The target was an antibiotic biosynthesis monooxygenase from Microbacteriaceae: MVFANVGTLGTLPGRRDELVALLTRPSDELASIGCLRYDVGVAHDHPDTVFVAELWMSQEAHAASLGLPSVRAAIEEAMPLLSGEMGGFRFDVVGSPLADGLAP

The starting design was an 84-residue minibinder: SLPEAVAKAEEAMDRMLSNHARRYRARKGRQNGGTVAEGDEAELQRFLREQREEFDRALAEAVRNGDDLVAFMAGVIEFFQRLA

This is the structural model for those sequences.
């Protein structure tokens, strides 16, 4: 079942762009282990918040990502940037109105 | 180094606990018309103490066993995300 992990990570004042840079590092490893989408976002009215929206082929693939060197490096470097404000939801994807774009 | 990694983990935990307390008080204040009830404050302080004690114990054990501190802290971060 496709697994979604959508949430927020708060940063210390002035550190948002550093966290964005860490989370947006190019990575071929994510796709190879089953990451379908990894979006990092910001909002004007939330200057100390980074938004993350992830889709994975399975919850197990998401859990296995902690073994990737790039993911581990990002987590280690991110810890001193975090304010401790965080939240989100994890859910199974049950459908989409966006059908496969390939012709039937 | 190991001492630096432990210090960073402790600082991250301190910030996560502080943020949880701030969010808890804000929520309880809204529910109670702007003030935090004495019982809610006591519940919060008990929770913060229990989580700090468990974190200290688990971190010390992870260090003694040579466990992966990155994976340890990923679990702590996930716990607080679920609480939010």
């Amino acid at each position: 079942m496709v697994f979604a992990n959508v949430g927020t990570l708060g940063t210390l004042p002035g550190r948002r762009d550093e966290l964005v840079a860490l989370l947006t590092r190019p990575s071929d490893e994510l796709a190879s282990i089953g990451c379908l989408r990894y979006d990092v976002g910001v909002a004007h009215d939330h200057p100390d918040t980074v938004f993350v929206a992830e889709l994975w082929m399975s919850q197990e693939a998401h859990a296995a990502s902690l073994g990737l060197p790039s993911v581990r490096a990002a987590i280690e470097e991110a810890m001193p940037l975090l304010s401790g404000e965080m939240g989100g939801f994890r859910f199974d994807v049950v459908g989409s109105p966006l059908a496969d774009g390939l012709a039937p | 180094s190991l001492p630096e990694a432990v210090a960073k983990a402790e600082e991250a935990m301190d910030r996560m606990l502080s943020n949880h307390a701030r969010r808890y008080r804000a929520r309880k204040g809204r529910q109670n018309g702007g003030t935090v009830a004495e019982g809610d404050e006591a519940e919060l302080q008990r929770f913060l103490r229990e989580q700090r004690e468990e974190f200290d114990r688990a971190l010390a054990e992870a260090v003694r066993n040579g466990d992966d501190l990155v994976a340890f802290m990923a679990g702590v971060i996930e716990f607080f995300q679920r609480l939010a």

The site ran from a helical patch of the target (L66, R72, I75, M79, P80), through the loop from L82 to E85, into a strand carrying M86 and R90. The binder laid helix 1 against the loop and helix 3 across the helical patch and strand. Nothing here was measured; all structures and outcomes are computed predictions. Each mutant was compared with the parent sequence, meaning the best design at that point.

## Mutant 1: E78->Q

With E78->Q installed, the design was predicted to be an inferior binder. E78, on helix 3, had formed a salt bridge with target R90. Glutamine keeps the shape but drops the charge, so that pairing probably mattered, although the mutant could not be placed reliably on the target.

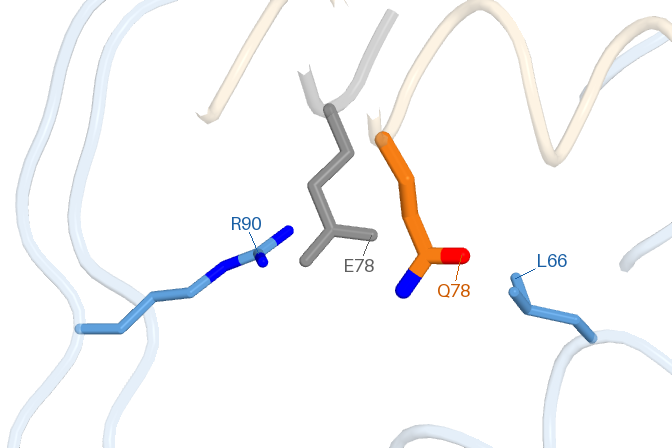
E78->Q, with the old side chain in gray, the new one in orange, and target L66 and R90 in blue. Throughout, dashed lines are the polar contacts of just the one model drawn; the text counts only contacts that most of the models share.

## Mutant 2: A71->I

The A71->I change left predicted affinity about the same. A71, on helix 3, had no lasting contact, and isoleucine only grazed target L66, apparently burying too little surface to matter. The parent sequence stayed.

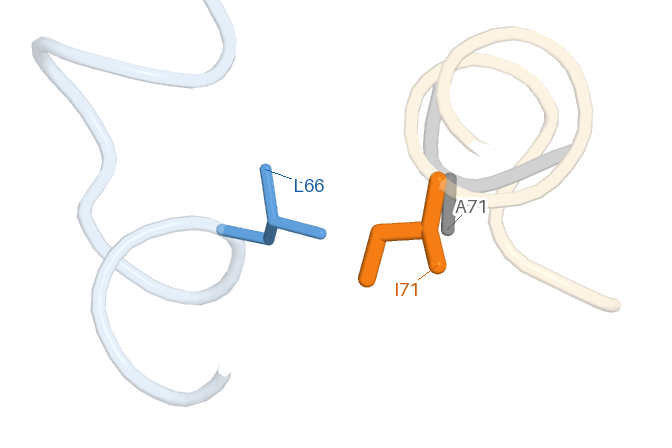
A71->I beside target L66.

## Mutant 3: R15->F

For R15->F, modelled binding was down. From helix 1, R15 had rested on target L12 and S83 and hydrogen-bonded to the backbone of M79, P80 and L82. A phenyl ring cannot donate such bonds, which may be why no convincing complex emerged.

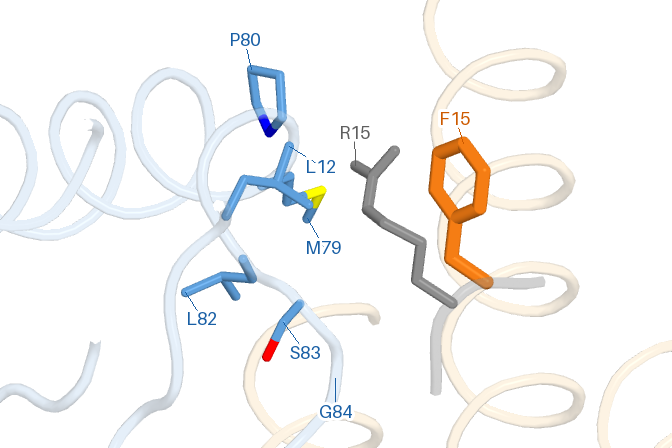
R15->F with target L12, M79, P80, L82 and S83.

## Mutant 4: M73->R, Q81->K

For the variant with M73->R and Q81->K, computed affinity declined. On helix 3, M73 had lain against target M79, while Q81 touched M86 and hydrogen-bonded to R90. The mutant's placement was uncertain, but positive charge could be unwelcome either against a methionine or near an arginine.

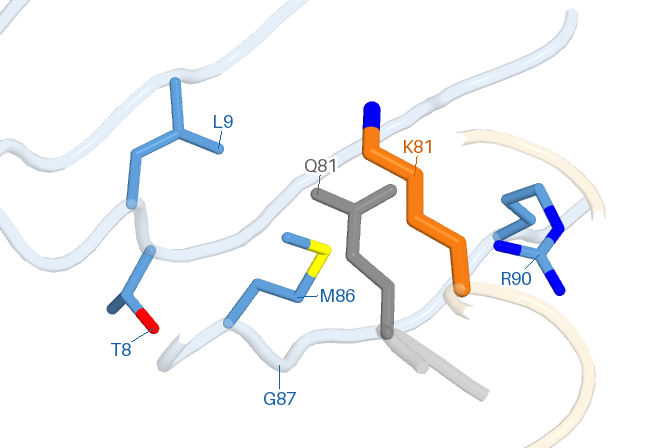
Q81->K with target T8, M86, G87 and R90.

## Mutant 5: N19->Y, I77->M, E78->W

Carrying N19->Y, I77->M and E78->W, the binder was predicted to be weaker. N19, on helix 1, had hydrogen-bonded to the backbone of target G84, I77 had leaned on M86, and E78 had paired with R90. No dependable binding mode remained. Aromatic bulk and the lost charge are both plausible causes.

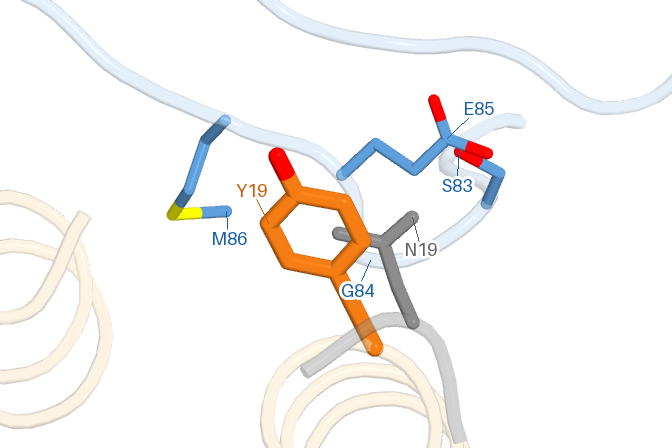
N19->Y against target S83 to M86.

## Mutant 6: A74->L

The A74->L mutation decreased predicted affinity. The methyl of A74 had sat against target L66, and with leucine the binder found no well-defined position. Helix 3 probably lay too close to the target here for a larger side chain.

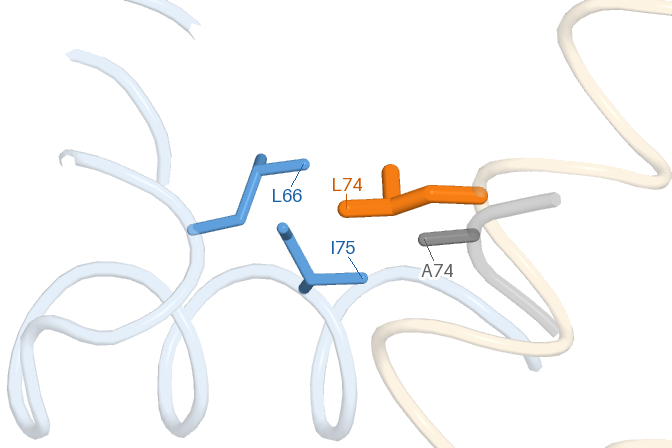
A74->L near target L66 and I75.

## Mutant 7: N19->R, Q81->I

With N19->R and Q81->I, computed binding went down, and the geometry became uncertain. Arginine put a long side chain where N19 had fitted against target G84 and E85, and isoleucine could not replace the hydrogen bond from Q81 to target R90. Either might have been responsible.

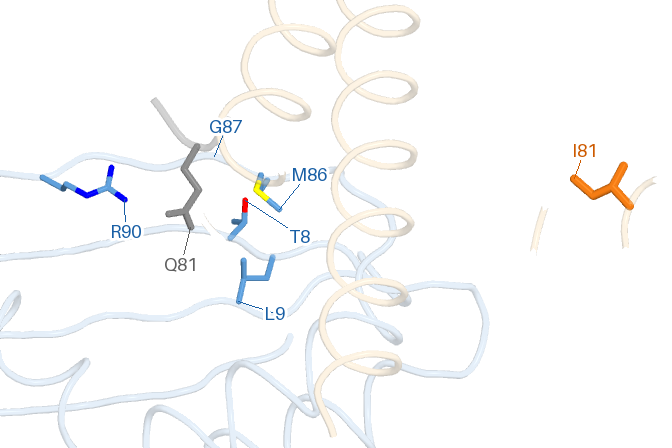
Q81->I laid onto the parent's pose, with target T8, M86, G87 and R90.

## Mutant 8: R22->A, D68->N, R82->L

For R22->A, D68->N and R82->L together, predicted affinity fell. R22 had only brushed target E85, loop residue D68 had made a salt bridge with R72, and R82 had sat near the like charge of R90. Losing the bridge may have outweighed any relief from repulsion, but there was no trustworthy complex to inspect.

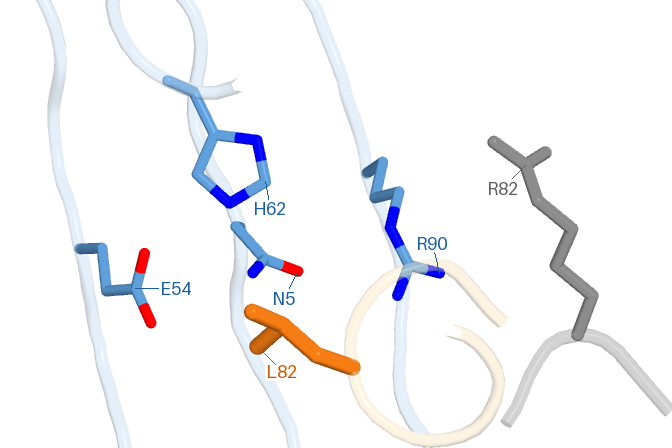
R82->L laid onto the parent's pose, with target N5, E54, H62 and R90.

## Mutant 9: R15->A, N19->Q, D68->E

Installing R15->A, N19->Q and D68->E gave a poorer predicted binder, with no settled orientation. Alanine removed the hydrogen bonds from R15 to the target backbone, while the other mutations lengthened the side chains that had met target G84 and R72. The first was chemically the most drastic, but its effect was not isolated. The starting design remained the parent sequence.

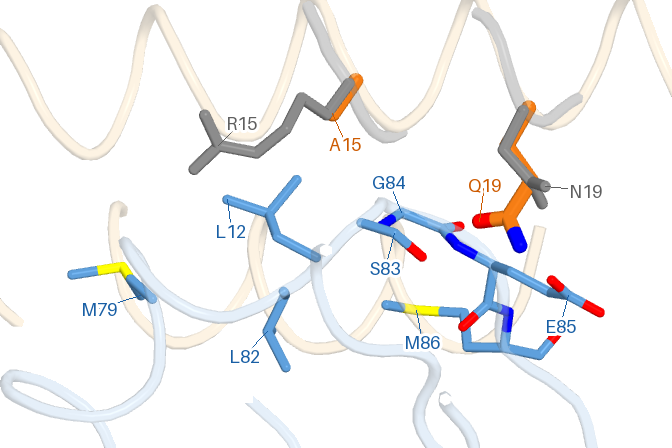
R15->A and N19->Q laid onto the parent's pose, with target L12, M79 and L82 to M86.

## Mutant 10: R23->Q, R82->H

The R23->Q and R82->H changes increased predicted affinity. Where R82 had faced the positive charge of target R90, histidine lay against G88, F89 and R90 and hydrogen-bonded to N5. Q23, on helix 1, skimmed target E85 as the arginine had, and now M86 too. Binder V70 also reached target E76, and Q81 formed a main-chain hydrogen bond with the backbone of G88.

A compact, mostly neutral ring plausibly suited this strand better, although neither mutation was tested alone. Both entered the parent sequence.

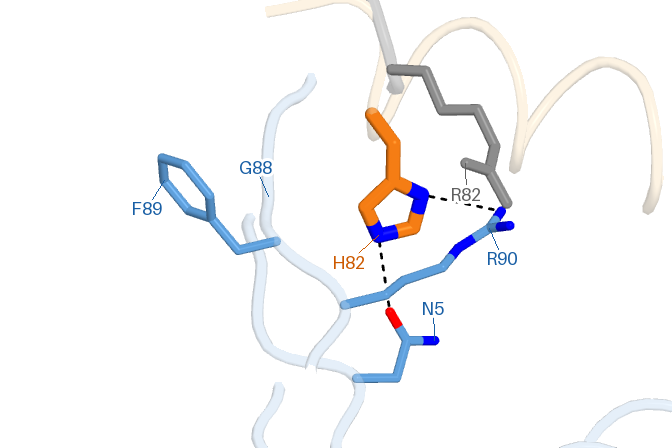
R82->H with target N5, G88, F89 and R90.

## Mutant 11: V70->L, F80->L, Q81->Y

For V70->L, F80->L and Q81->Y, modelled binding was sharply down. V70 had nestled among target R72, I75 and E76, F80 had covered M86, and Q81 had lain along M86 and G87, hydrogen-bonding to the backbones of T8 and G88. Reshaping so much of helix 3 probably spoiled a close fit, and no credible arrangement replaced it.

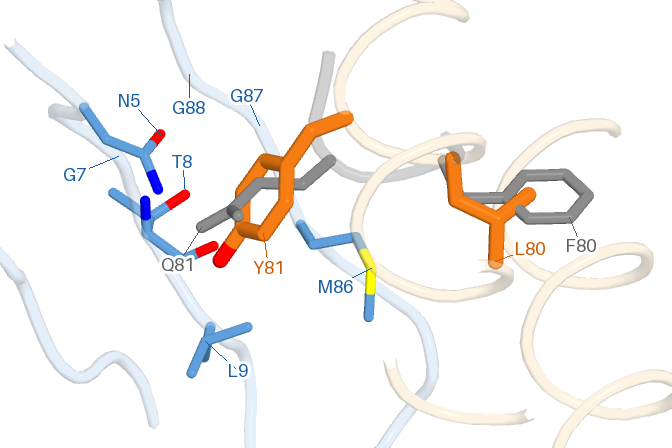
Q81->Y and F80->L laid onto the parent's pose, with target T8 and M86 to G88.

## Mutant 12: N19->G

For the N19->G variant, computed affinity improved greatly. N19 had pressed on target G84 and E85, whereas glycine made only glancing contact with the loop. The gains appeared at neighbouring positions: R15 settled on target P80, R22 hydrogen-bonded to the backbone of S83, and Q23 closed onto E85. Removing the side chain apparently let helix 1 seat more snugly. This became the parent sequence.

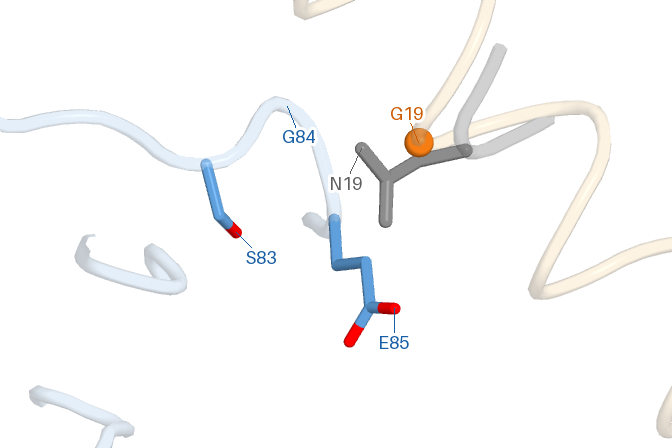
N19->G against target S83, G84 and E85.

## Mutant 13: G19->S, H82->N

With G19->S and H82->N in place, the binder was predicted to be far inferior. Serine hydrogen-bonded to the backbone of target S83 and E85, yet the contacts just gained by R15, R22 and Q23 disappeared, as though even a small side chain propped the helix away. N82 hydrogen-bonded to target R90 but gave up N5 and G88, so both mutations may have contributed.

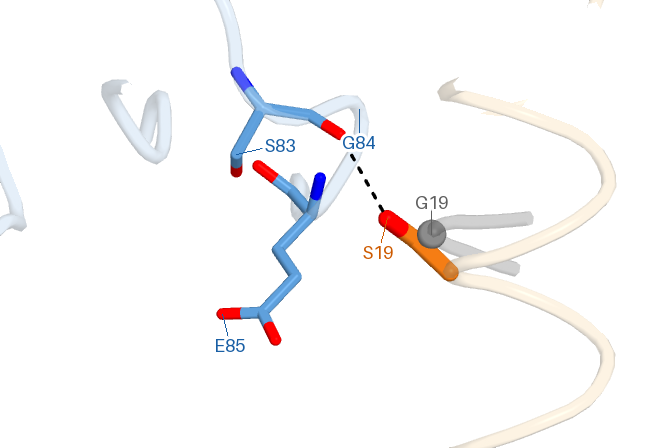
G19->S against target S83, G84 and E85.

## Mutant 14: Q23->R, H82->N

Together, Q23->R and H82->N lowered predicted affinity. R23 kept the glutamine's contacts with target E85 and the M86 backbone. N82 still touched target R90 but lost N5 and G88, and Q81 lost a hydrogen bond to the G87 backbone, although E78 gained packing against R90. This pointed to position 82 without proving it.

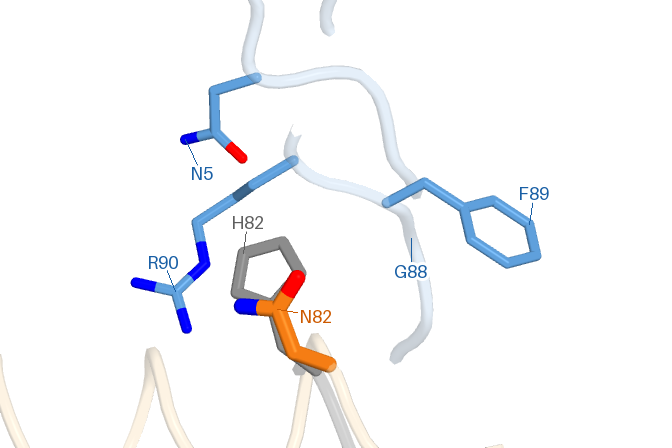
H82->N with target N5, G88, F89 and R90.

## Mutant 15: G39->E, A84->N

For G39->E with A84->N, modelled binding was flat. Position 39, on helix 2, made no persistent contact in either form. At the binder's C terminus, asparagine just reached target G88, where alanine had no regular partner.

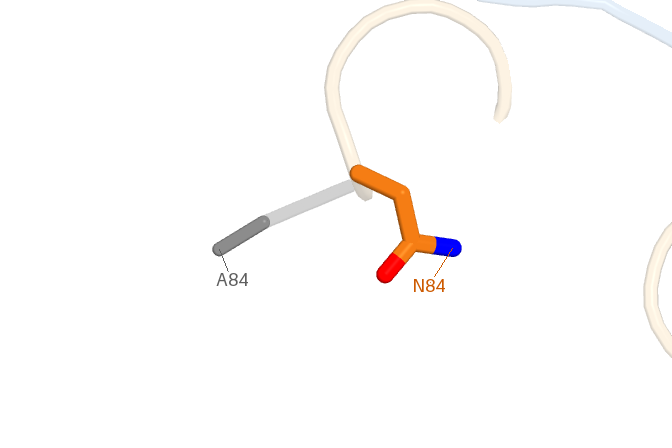
A84->N, with no target residue close enough to draw.

## Mutant 16: A84->N

For A84->N alone, computed affinity held steady. The asparagine again only brushed target G88, as might be expected at a loosely held chain end. The parent sequence was still mutant 12.

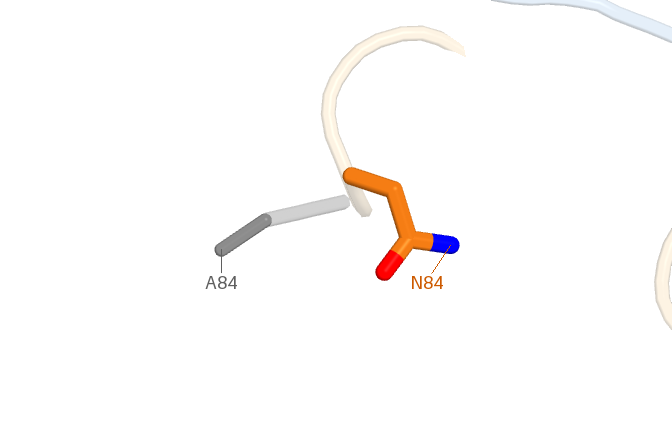
A84->N, with no target residue within drawing distance.

## Mutant 17: M16->L, A71->I, A84->N

With M16->L, A71->I and A84->N installed, the design was predicted to be a superior binder. L16, on helix 1, kept the methionine's contact with target M86, I71 now lay against R72, and N84 lightly touched M86 to G88.

The less flexible leucine may have fitted better, or isoleucine may have gained from covering the arginine's aliphatic stem. A71->I had been neutral only in an earlier background, and M16->L was never tried alone, so the credit cannot be assigned. All three were carried forward.

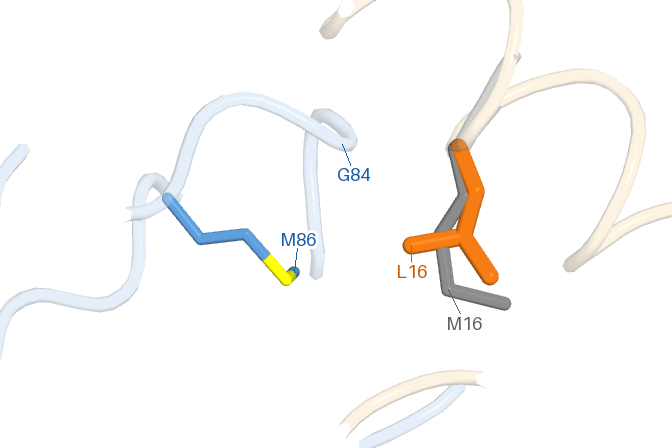
M16->L beside target G84 and M86.

## Mutant 18: H20->S

The H20->S change did not appreciably alter predicted affinity and was not kept. Both side chains merely grazed target G84, suggesting that this helix 1 position contributed little.

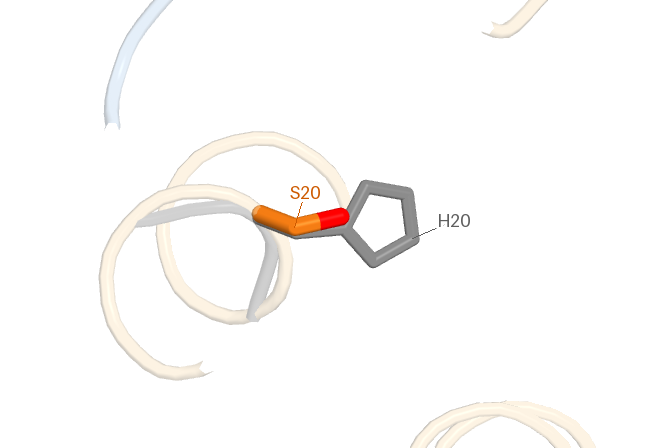
H20->S, with no target residue near enough to show.

## Mutant 19: R15->L, M73->Q

For R15->L and M73->Q, computed binding dropped steeply. Leucine touched target L82, S83 and G84 but could not reproduce the arginine's hydrogen bonds to the M79 and L82 backbone, while Q73 let go of the M79 side chain. Binder A74 gained contact with target L66, and D68 lost its packing on R72. Releasing target M79 from both helices probably explains the size of the loss.

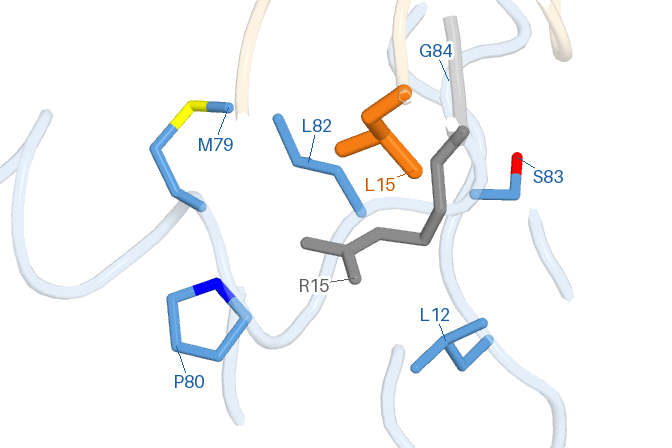
R15->L with target M79, P80 and L82 to G84.

## The best design

Mutant 17 ranked best, far above the start, with a confidently predicted interface. It carried M16->L, N19->G, R23->Q, A71->I, R82->H and A84->N.

Its sequence was: SLPEAVAKAEEAMDRLLSGHARQYRARKGRQNGGTVAEGDEAELQRFLREQREEFDRALAEAVRNGDDLVIFMAGVIEFFQHLN

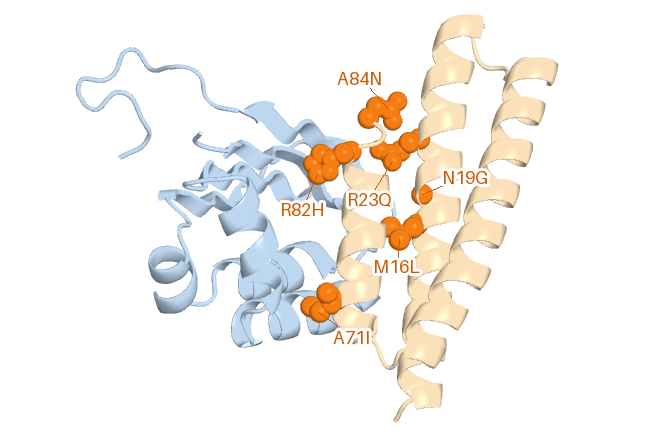
The final complex, with the target in pale blue, the binder in pale orange, and side chains that differ from the start as orange spheres.

## What this target wants

Along the target's loop, the predictions favored a closely seated helix 1. Glycine at binder position 19 gave the clearest single gain, and arginine at 15 supplied hydrogen bonds to the backbone of target M79 and L82. Binder R22 and Q23 added backbone hydrogen bonds at target S83 and M86, and both engaged E85.

In the middle, the favored design was hydrophobic: binder L16, I77 and F80 surrounded target M86, M73 met M79, and V70, I71 and a small A74 covered the helix around R72 and I75. At the edges, it kept acids at 68 and 78 opposite target R72 and R90, with Q81 and H82 hydrogen-bonding to the strands.

The predictions disfavored a hydrophobic residue at binder position 15, extra bulk at 74 and loss of the charge at 78. On evidence mostly from combined mutations, they also argued against a side chain at 19, polar residues at 73, replacing Q81, and arginine or asparagine at 82. The substitutions tried at 20, 39 and 84 made little predicted difference.